# Mutating a minibinder against the sulfurtransferase TusC

A tyrosine on a loop of TusC, a sulfurtransferase from Gammaproteobacteria, offers a binder both an aromatic face and a hydroxyl group. Nearby lie a helical surface and a strand whose backbone is open to pairing. Our starting minibinder, 67 residues long, is modelled across all three.

Target sequence: MNKPKTKKLLFLFRHAPYGSALAKEGIDAVLAASAYDQDLSVLFMDDGVFQLLKHQKPDDIEEKNIINILSAFTLYDIQSLFVCQESLAERGLRNTDIAIGINIVAHNTVSQLLSQQDHILSF

Starting binder: LRNFGLTIIRNPNSADDDEFWDVLLEVLRLFVAYKRAPPEERARIRRELVRATRRLERLKREAERAN

Predicted starting complex, target first:
Amino acid sequence: MNKPKTKKLLFLFRHAPYGSALAKEGIDAVLAASAYDQDLSVLFMDDGVFQLLKHQKPDDIEEKNIINILSAFTLYDIQSLFVCQESLAERGLRNTDIAIGINIVAHNTVSQLLSQQDHILSF
Amino acid sequence: LRNFGLTIIRNPNSADDDEFWDVLLEVLRLFVAYKRAPPEERARIRRELVRATRRLERLKREAERAN
């Protein structure tokens, strides 16, 4: 019996976290998939870039989205994390507004990344 | 089974999925469905998730033994 062929799976986050549980479900799905030795990538683009913001307020519920994402992904050795540069620029966001350890990539790299995946799971 | 806002996009140039991959995607769908389903559907979805997860783990073990 042949070993299952590794496929490329990308988790795509395009929507802001406001009033949505999809960000949490998406995080949980990444973690569930990480147990199965697949080639996983995570991409934030469009309004999904708002999930990565550093929060300045002491209220920790919404502020913890970025910390929880990074902590969970780092714990499971998920290192292929990307954010679209143009999506940040269009929203007036700078590299210093987002968390450390994510790859900021230009639109052409985003296009190449998406075209290389066997499946894209969009949340 | 409803996808509850999850969209799965398959690359048309990708090779056909094998059984392991098909079951993995089903586990992910059921995982999201369980988290979002109303209470009256949750028990059924949980049973399907447990069944699919057991199948996925069996397929993983069989693949590891073939090596």
């Amino acid at each position: 019996m042949n070993k299952p062929k590794t496929k490329k799976l990308l988790f795509l986050f395009r929507h802001a976290p406001y009033g949505s549980a999809l960000a949490k479900e998406g995080i949980d799905a990444v973690l569930a998939a990480s147990a199965y030795d697949q080639d996983l990538s995570v991409l934030f683009m469009d309004d999904g870039v708002f999930q990565l913001l550093k929060h300045q307020k002491p209220d920790d519920i919404e502020e913890k989205n970025i910390i929880n994402i990074l902590s969970a992904f780092t714990l499971y050795d998920i290192q292929s994390l990307f954010v679209c540069q143009e999506s940040l620029a269009e929203r007036g966001l700078r590299n210093t507004d987002i968390a450390i350890g994510i790859n900021i990539v230009a639109h052409n790299t985003v296009s190449q990344l998406l075209s290389q995946q066997d499946h894209i799971l969009s949340f | 089974l409803r996808n509850f806002g999850l969209t799965i996009i398959r690359n048309p140039n990708s090779a056909d999925d094998d059984e392991f991959w098909d079951v993995l995607l089903e586990v992910l769908r059921l995982f999201v469905a369980y988290k979002r389903a109303p209470p009256e559907e949750r028990a059924r979805i949980r049973r399907e998730l447990v069944r699919a997860t057991r199948r996925l783990e069996r397929l993983k073990r069989e693949a590891e033994r073939a090596n």

Every structure here is computed, and each mutation's effect is inferred from the predicted interface rather than measured.

The binder's strand, Thr7 to Arg10, pairs with the target's Ile120 and Ser122, and the following loop meets the target's Lys7 and Asp118. The binder's first helix lies across the site, while its second helps surround that tyrosine, the target's Tyr36.

Each variant is built on and compared with the working design, the best so far. Residues belong to the binder unless identified as the target's.

## Tyr14, Phe16 and Gln67

Tyrosine in place of Ser14, phenylalanine in place of Asp16 and glutamine in place of Asn67 are together predicted to be strongly deleterious. Ser14 hydrogen-bonds to the target's Asp118, and Asp16's backbone to the target's Lys7, while Asn67 is peripheral. The variant has no reliable placement; two aromatic rings may be too much for this polar loop.

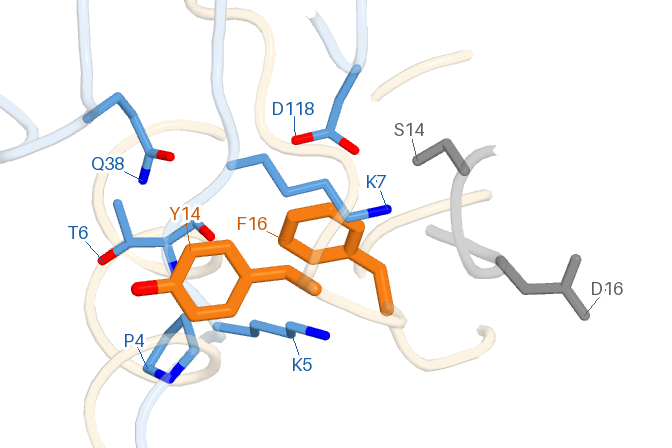
Phe16 and Tyr14, laid onto the earlier pose near the target's Lys7 and Asp118, with old side chains gray, new ones orange and target residues blue. Here and below, any dashes link polar atoms that lie close in one sampled model; the text follows the consensus of the predictions, so the two can differ.

## Gln9

With glutamine in place of Ile9, predicted affinity is lower, and the binding pose becomes uncertain. Ile9 pairs with the target's Ile120 through its backbone, which glutamine could also do. However, side chains branched at the beta carbon favor strands, so losing that branch may loosen the pairing.

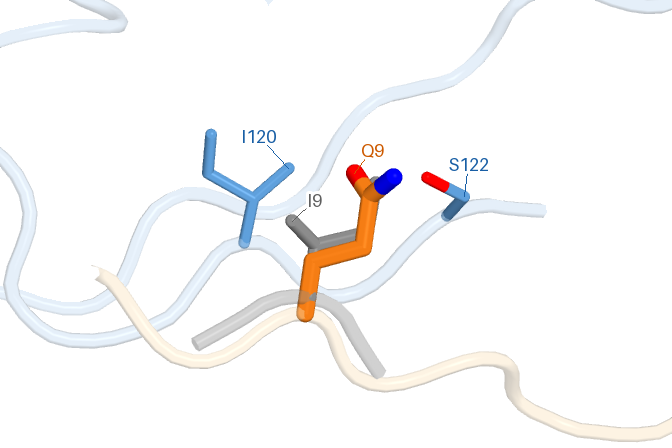
Glutamine in place of Ile9, with the target's Ile120 and Ser122.

## Thr9 and Pro10

Threonine in place of Ile9 with proline in place of Arg10 comes out behind in the prediction. No dependable pose remains to compare with Ile9's pairing or Arg10's packing on the target's His119. Proline lacks a backbone NH and tends to distort strands, making it the likelier culprit.

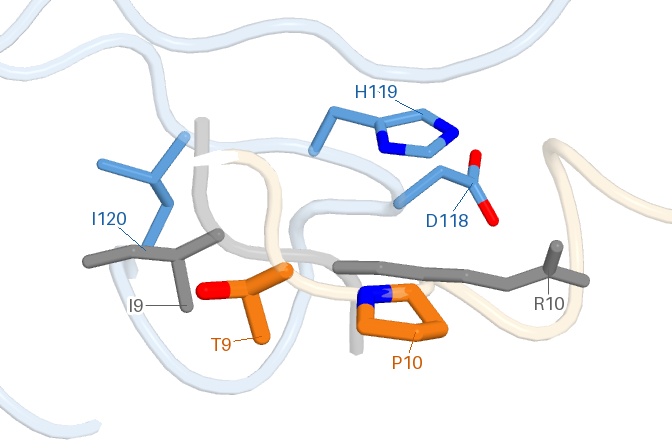
Thr9 and Pro10, laid onto the earlier pose beside the target's Asp118, His119 and Ile120.

## Val15, Ile28 and Ile56

Valine in place of Ala15, with isoleucine in place of both Leu28 and Leu56, is predicted to be deleterious. Originally, Ala15's backbone bonds to the target's Lys7, Leu28 rests on the target's Ala33 and Leu121, and Leu56 on the target's Tyr36. The variant cannot be placed with confidence. Beta branching suits helices poorly, which may count against both isoleucines.

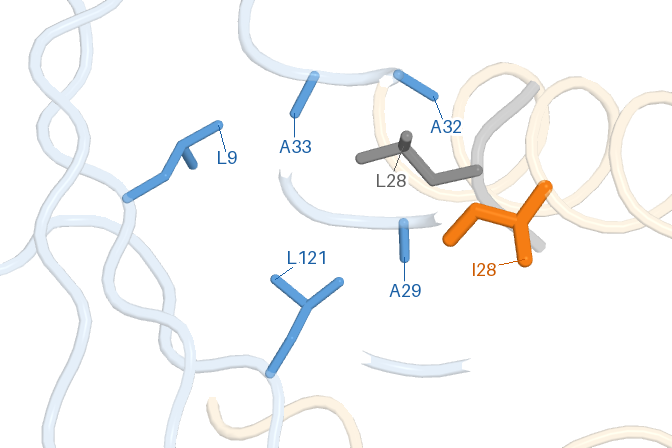
Isoleucine in place of Leu28, with the target's Ala29, Ala33 and Leu121.

## Tyr6 and Ile25

Predicted affinity is much lower with tyrosine in place of Leu6 and isoleucine in place of Leu25. Leu6 sits against the target's Leu121 and Phe123, and Leu25 against the target's His119. A ring or a shifted branch could disturb that fit, but without a trustworthy pose the cause stays open.

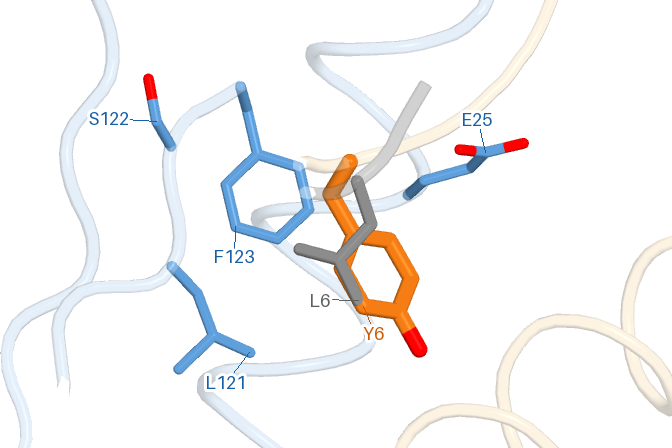
Tyrosine in place of Leu6, with the target's Leu121 and Phe123.

## Glu16 and Arg31

Glutamate in place of Asp16 with arginine in place of Phe31 is predicted to be beneficial, and this becomes the working design. Phe31 rested a nonpolar ring against the target's acidic Asp28. Arg31 forms a salt bridge there, taking over from Lys35, and also packs on the target's Ala32. Glu16 only grazes the target's Lys7, so arginine is the more plausible source of the gain, though it is not tested alone.

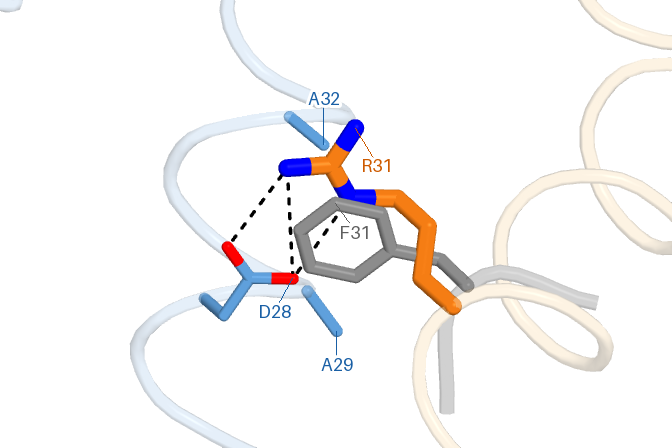
Arginine in place of Phe31, with the target's Asp28, Ala29 and Ala32.

## Ile6, Arg14 and Gln16

A variant with isoleucine in place of Leu6, arginine in place of Ser14 and glutamine in place of Glu16 falls behind in the prediction. Ile6 keeps leucine's partners, Arg14 makes a salt bridge with the target's Asp118, and Gln16 bonds through its backbone to the target's Lys7. Although Ile8 slips off the target's Leu121, these mostly attractive contacts do not explain the decline.

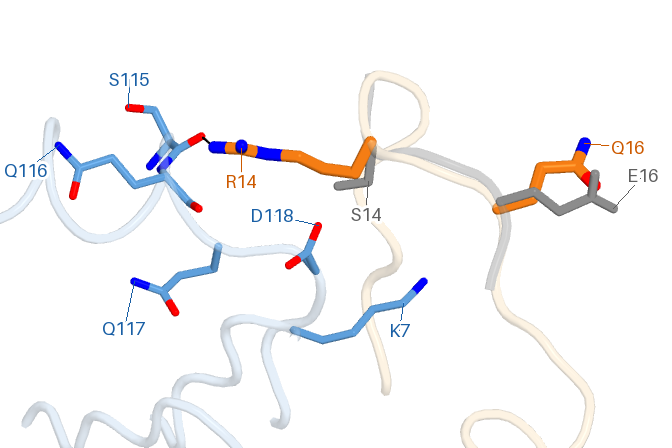
Arg14 and Gln16, with the target's Lys7, Gln116 and Asp118.

## Tyr8, His11 and Met57

Tyrosine in place of Ile8, histidine in place of Asn11 and methionine in place of Glu57 give a much lower predicted affinity, with no credible pose. Asn11 hydrogen-bonds to the target's backbone at Ser115 and Gln117, a geometry histidine may not reproduce. Ile8's packing on the target's Leu121 and Glu57's hydrogen bond to the target's Tyr36 are also at stake, so the blame cannot be divided.

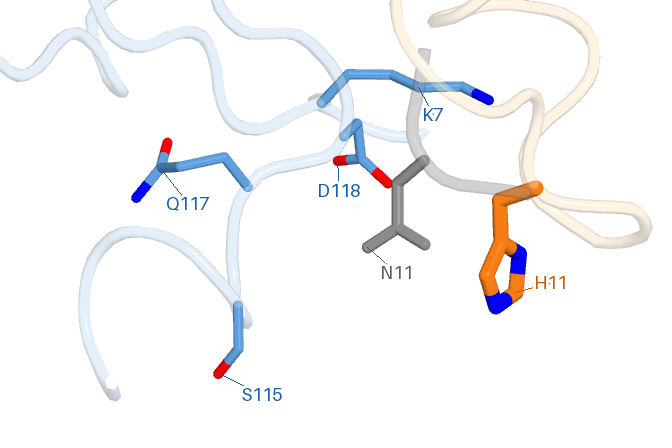
His11, laid onto the earlier pose near the target's Ser115, Gln117 and Asp118.

## Phe7, Tyr60 and Asp63

The prediction puts phenylalanine in place of Thr7, tyrosine in place of Lys60 and aspartate in place of Ala63 far behind. Phe7 preserves the backbone pairing with the target's Ser122, and position 63 loses only a faint contact. Tyr60 still lies against the target's Tyr36 but lacks lysine's hydrogen bond to the backbone of the target's Ala35, which may account for part of the drop.

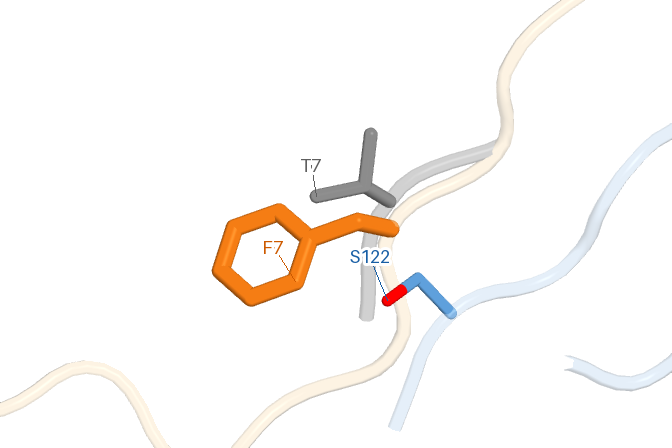
Phenylalanine in place of Thr7, with the target's Ser122.

## Gly17, Arg57 and Ala60

Glycine in place of Asp17, arginine in place of Glu57 and alanine in place of Lys60 are predicted to be deleterious. Each removes a polar link. Gly17 loses the salt bridge to the target's Lys7 and the hydrogen bond to its His119, Arg57 scarcely reaches the target's Tyr36, and Ala60 cannot bond to the target's Ala35. Which loss matters is unresolved.

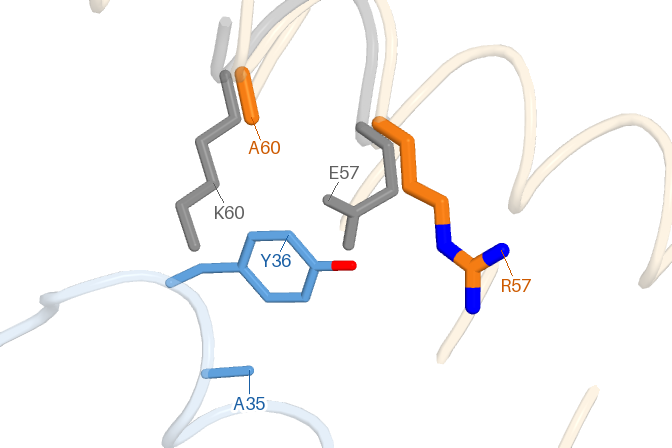
Ala60 and Arg57, with the target's Ala35 and Tyr36.

## Phe6, Trp24 and Glu56

With phenylalanine in place of Leu6, tryptophan in place of Leu24 and glutamate in place of Leu56, predicted affinity falls sharply. Phe6 keeps its neighbors, Trp24 extends to the target's Leu9 and Ala33, and Glu56 trades packing on the target's Tyr36 for a hydrogen bond. Meanwhile Phe20 and Arg31 lose their contacts, suggesting that added bulk displaces the first helix.

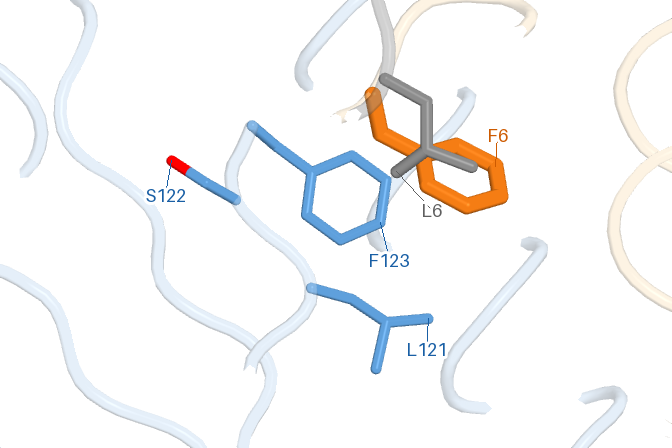
Phenylalanine in place of Leu6, with the target's Leu121 and Phe123.

## Met25

Methionine in place of Leu25 comes out ahead in the prediction and joins the working design. It keeps leucine's contact with the target's His119 and adds the target's Leu9, while Leu28 gains the target's Phe11. In these surroundings, the longer, flexible side chain probably fills the space over the target's strands better.

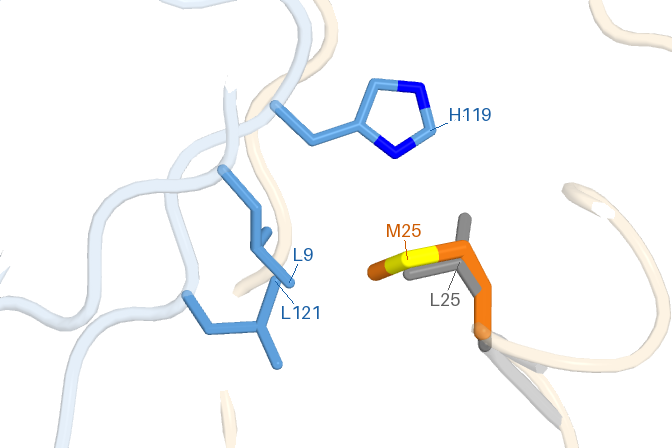
Methionine in place of Leu25, with the target's Leu9, His119 and Leu121.

## Gln35, Val57 and Val63

Predicted affinity is lower with glutamine in place of Lys35 and valine in place of both Glu57 and Ala63. Gln35 hydrogen-bonds to the target's Asp28 but removes a positive charge from beside that residue and the target's Glu25. Val57 cannot hydrogen-bond to the target's Tyr36 and hardly contacts it. Val63's new packing on the target's Pro4 apparently does not compensate.

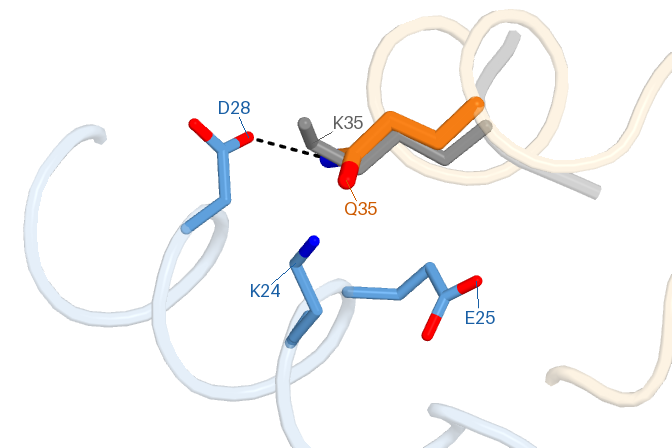
Glutamine in place of Lys35, with the target's Lys24, Glu25 and Asp28.

## Glu6 and Val9

Glutamate in place of Leu6 with valine in place of Ile9 is predicted to be strongly deleterious. Glu6 loses the target's Phe123, and the backbone bonds from positions 7 and 9 to the target's strand disappear. Since valine keeps the beta branch, the likelier trigger is a charge placed on a hydrophobic patch, although the mutations are not separated.

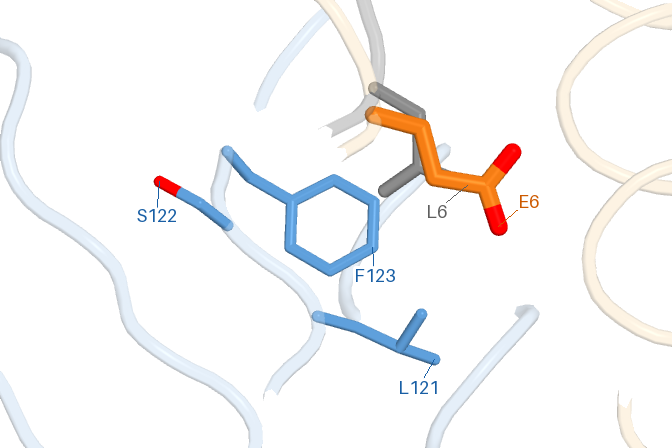
Glutamate in place of Leu6, with the target's Leu121, Ser122 and Phe123.

## Thr9, Val21 and Leu25

Threonine in place of Ile9, valine in place of Trp21 and leucine in place of Met25 raise predicted affinity, and all three are carried forward. Beta-branched Thr9 keeps the pairing with the target's Ile120, supporting the earlier suspicion of Pro10. Trp21 spanned the target's Lys7, Leu9, Gln38 and His119, whereas Val21 touches only Lys7, and the restored Leu25 gives up the target's Leu9. These thinner contacts do not explain the gain, but they show that methionine's advantage need not make it essential once its neighbors change.

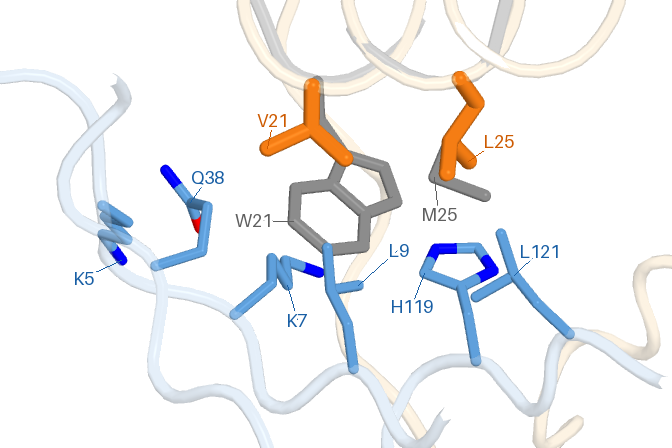
Val21 and Leu25, with the target's Lys7, Leu9, Gln38 and His119.

## Thr14, Leu20 and Met36

Threonine in place of Ser14, leucine in place of Phe20 and methionine in place of Arg36 are predicted to be beneficial, giving a new working design. Thr14 retains the hydrogen bond to the target's Asp118 and adds packing on its Lys7, plausibly through the extra methyl group. Leu20 largely withdraws from the target's Tyr36, and Met36 keeps the target's Leu22 while dropping the salt bridge to its Glu25.

Elsewhere, Asp17 loses its polar links, while Asp18, Val21 and Leu24 gain packing on the target's Lys7, Gln38 and Ala33, respectively. The combination evidently manages without those salt bridges.

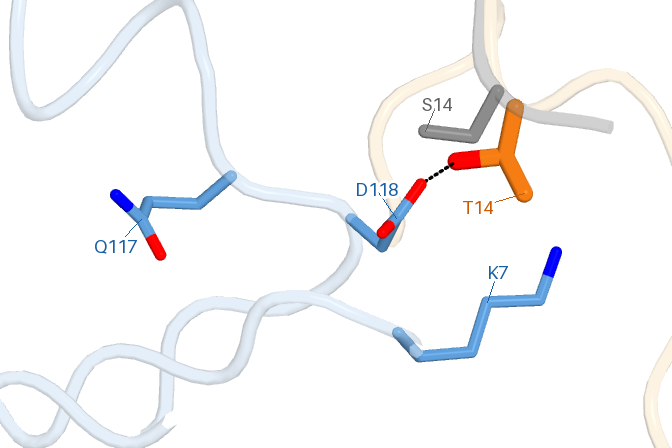
Threonine in place of Ser14, with the target's Lys7, Gln117 and Asp118.

## Tyr14, Trp56 and Leu57

Tyrosine in place of Thr14, tryptophan in place of Leu56 and leucine in place of Glu57 come out behind in the prediction. Tyr14 loses the hydrogen bond to the target's Asp118. Trp56 stays on the target's Tyr36, but Leu57 leaves it, and Lys60 swaps its bond to the target's Ala35 for a salt bridge with its Asp37. The larger or greasier groups seem a poor exchange for well-placed hydrogen bonds.

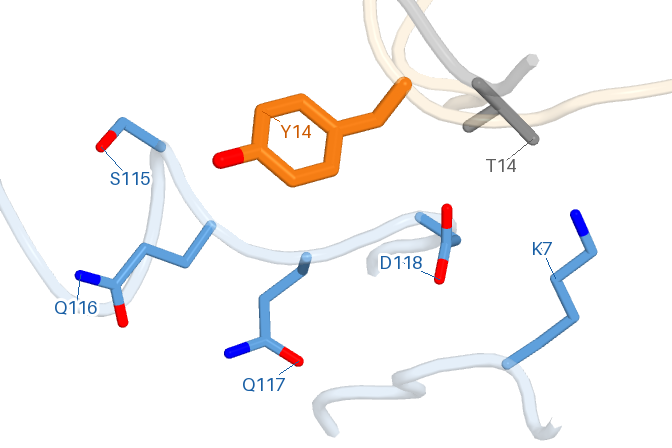
Tyrosine in place of Thr14, with the target's Lys7, Gln117 and Asp118.

## Gly16, Met28 and Pro56

Predicted affinity is far lower with glycine in place of Glu16, methionine in place of Leu28 and proline in place of Leu56. Met28 adds the target's Ala33 and Leu121 to leucine's contacts. However, Gly16 loses the backbone bond to the target's Lys7, and Asn11 loses its bond to the target's Ser115. Glycine may slacken the loop, and proline may kink the second helix even while touching the target's Tyr36.

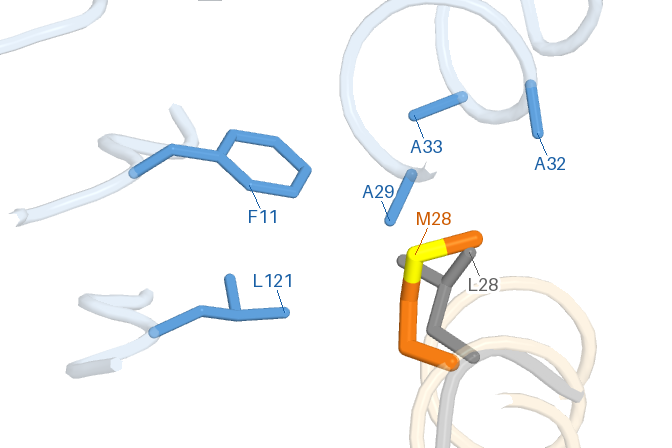
Methionine in place of Leu28, with the target's Phe11, Ala29, Ala33 and Leu121.

## Ile5 and Lys31

Isoleucine in place of Gly5 with lysine in place of Arg31 is predicted to be deleterious. Like glycine, Ile5 merely brushes the target's Leu22 and Ser122. Lys31 keeps the charge but loses most of arginine's packing on the target's Ala32. Arginine's broad, flat tip may matter, though isoleucine could also strain the binder's loop.

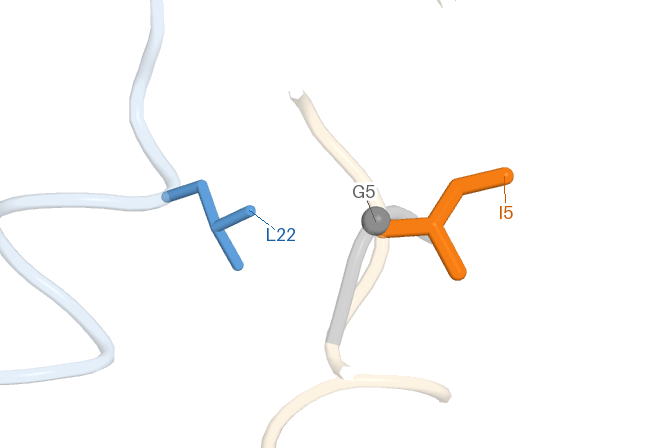
Isoleucine in place of Gly5, with the target's Leu22.

## What TusC asks of a binder

The best design is the one made by adding Thr14, Leu20 and Met36, and it also carries Thr9, Glu16, Val21 and Arg31. Its interface is confidently modelled, and its predicted affinity is far higher than that of the start.

Final binder: LRNFGLTITRNPNTAEDDELVDVLLEVLRLRVAYKMAPPEERARIRRELVRATRRLERLKREAERAN

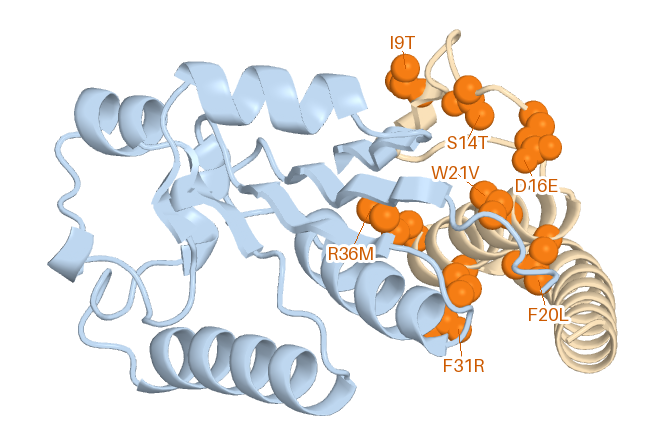
The final complex, with the target pale blue, the binder pale orange and side chains that differ from the start as orange spheres.

The predictions favor an intact strand pairing with the target's Ile120 and Ser122, with beta-branched residues at binder positions 7 to 9. In the following loop, they favor Asn11 against the target's backbone and a small hydroxyl side chain at position 14 for the target's Asp118.

Medium-sized aliphatic residues at positions 6, 24, 25 and 28 suit the target's nonpolar surface, including Phe11, Ala33, Leu121 and Phe123. On the target's helix, the favored arrangement puts Arg31 over Ala32, Lys35 beside Glu25 and Met36 against Leu22. Around the target's Tyr36, it combines packing from Leu56 with hydrogen bonds from Glu57 and Lys60.

Most mutations were tested in groups, so the cautions are tentative. The predictions disfavor proline in the strand or second helix, charge at position 6, bulky residues at positions 6, 14 and 24, and loss of the hydrogen bonds around the target's tyrosine. Extra contacts alone are no guarantee of higher predicted affinity.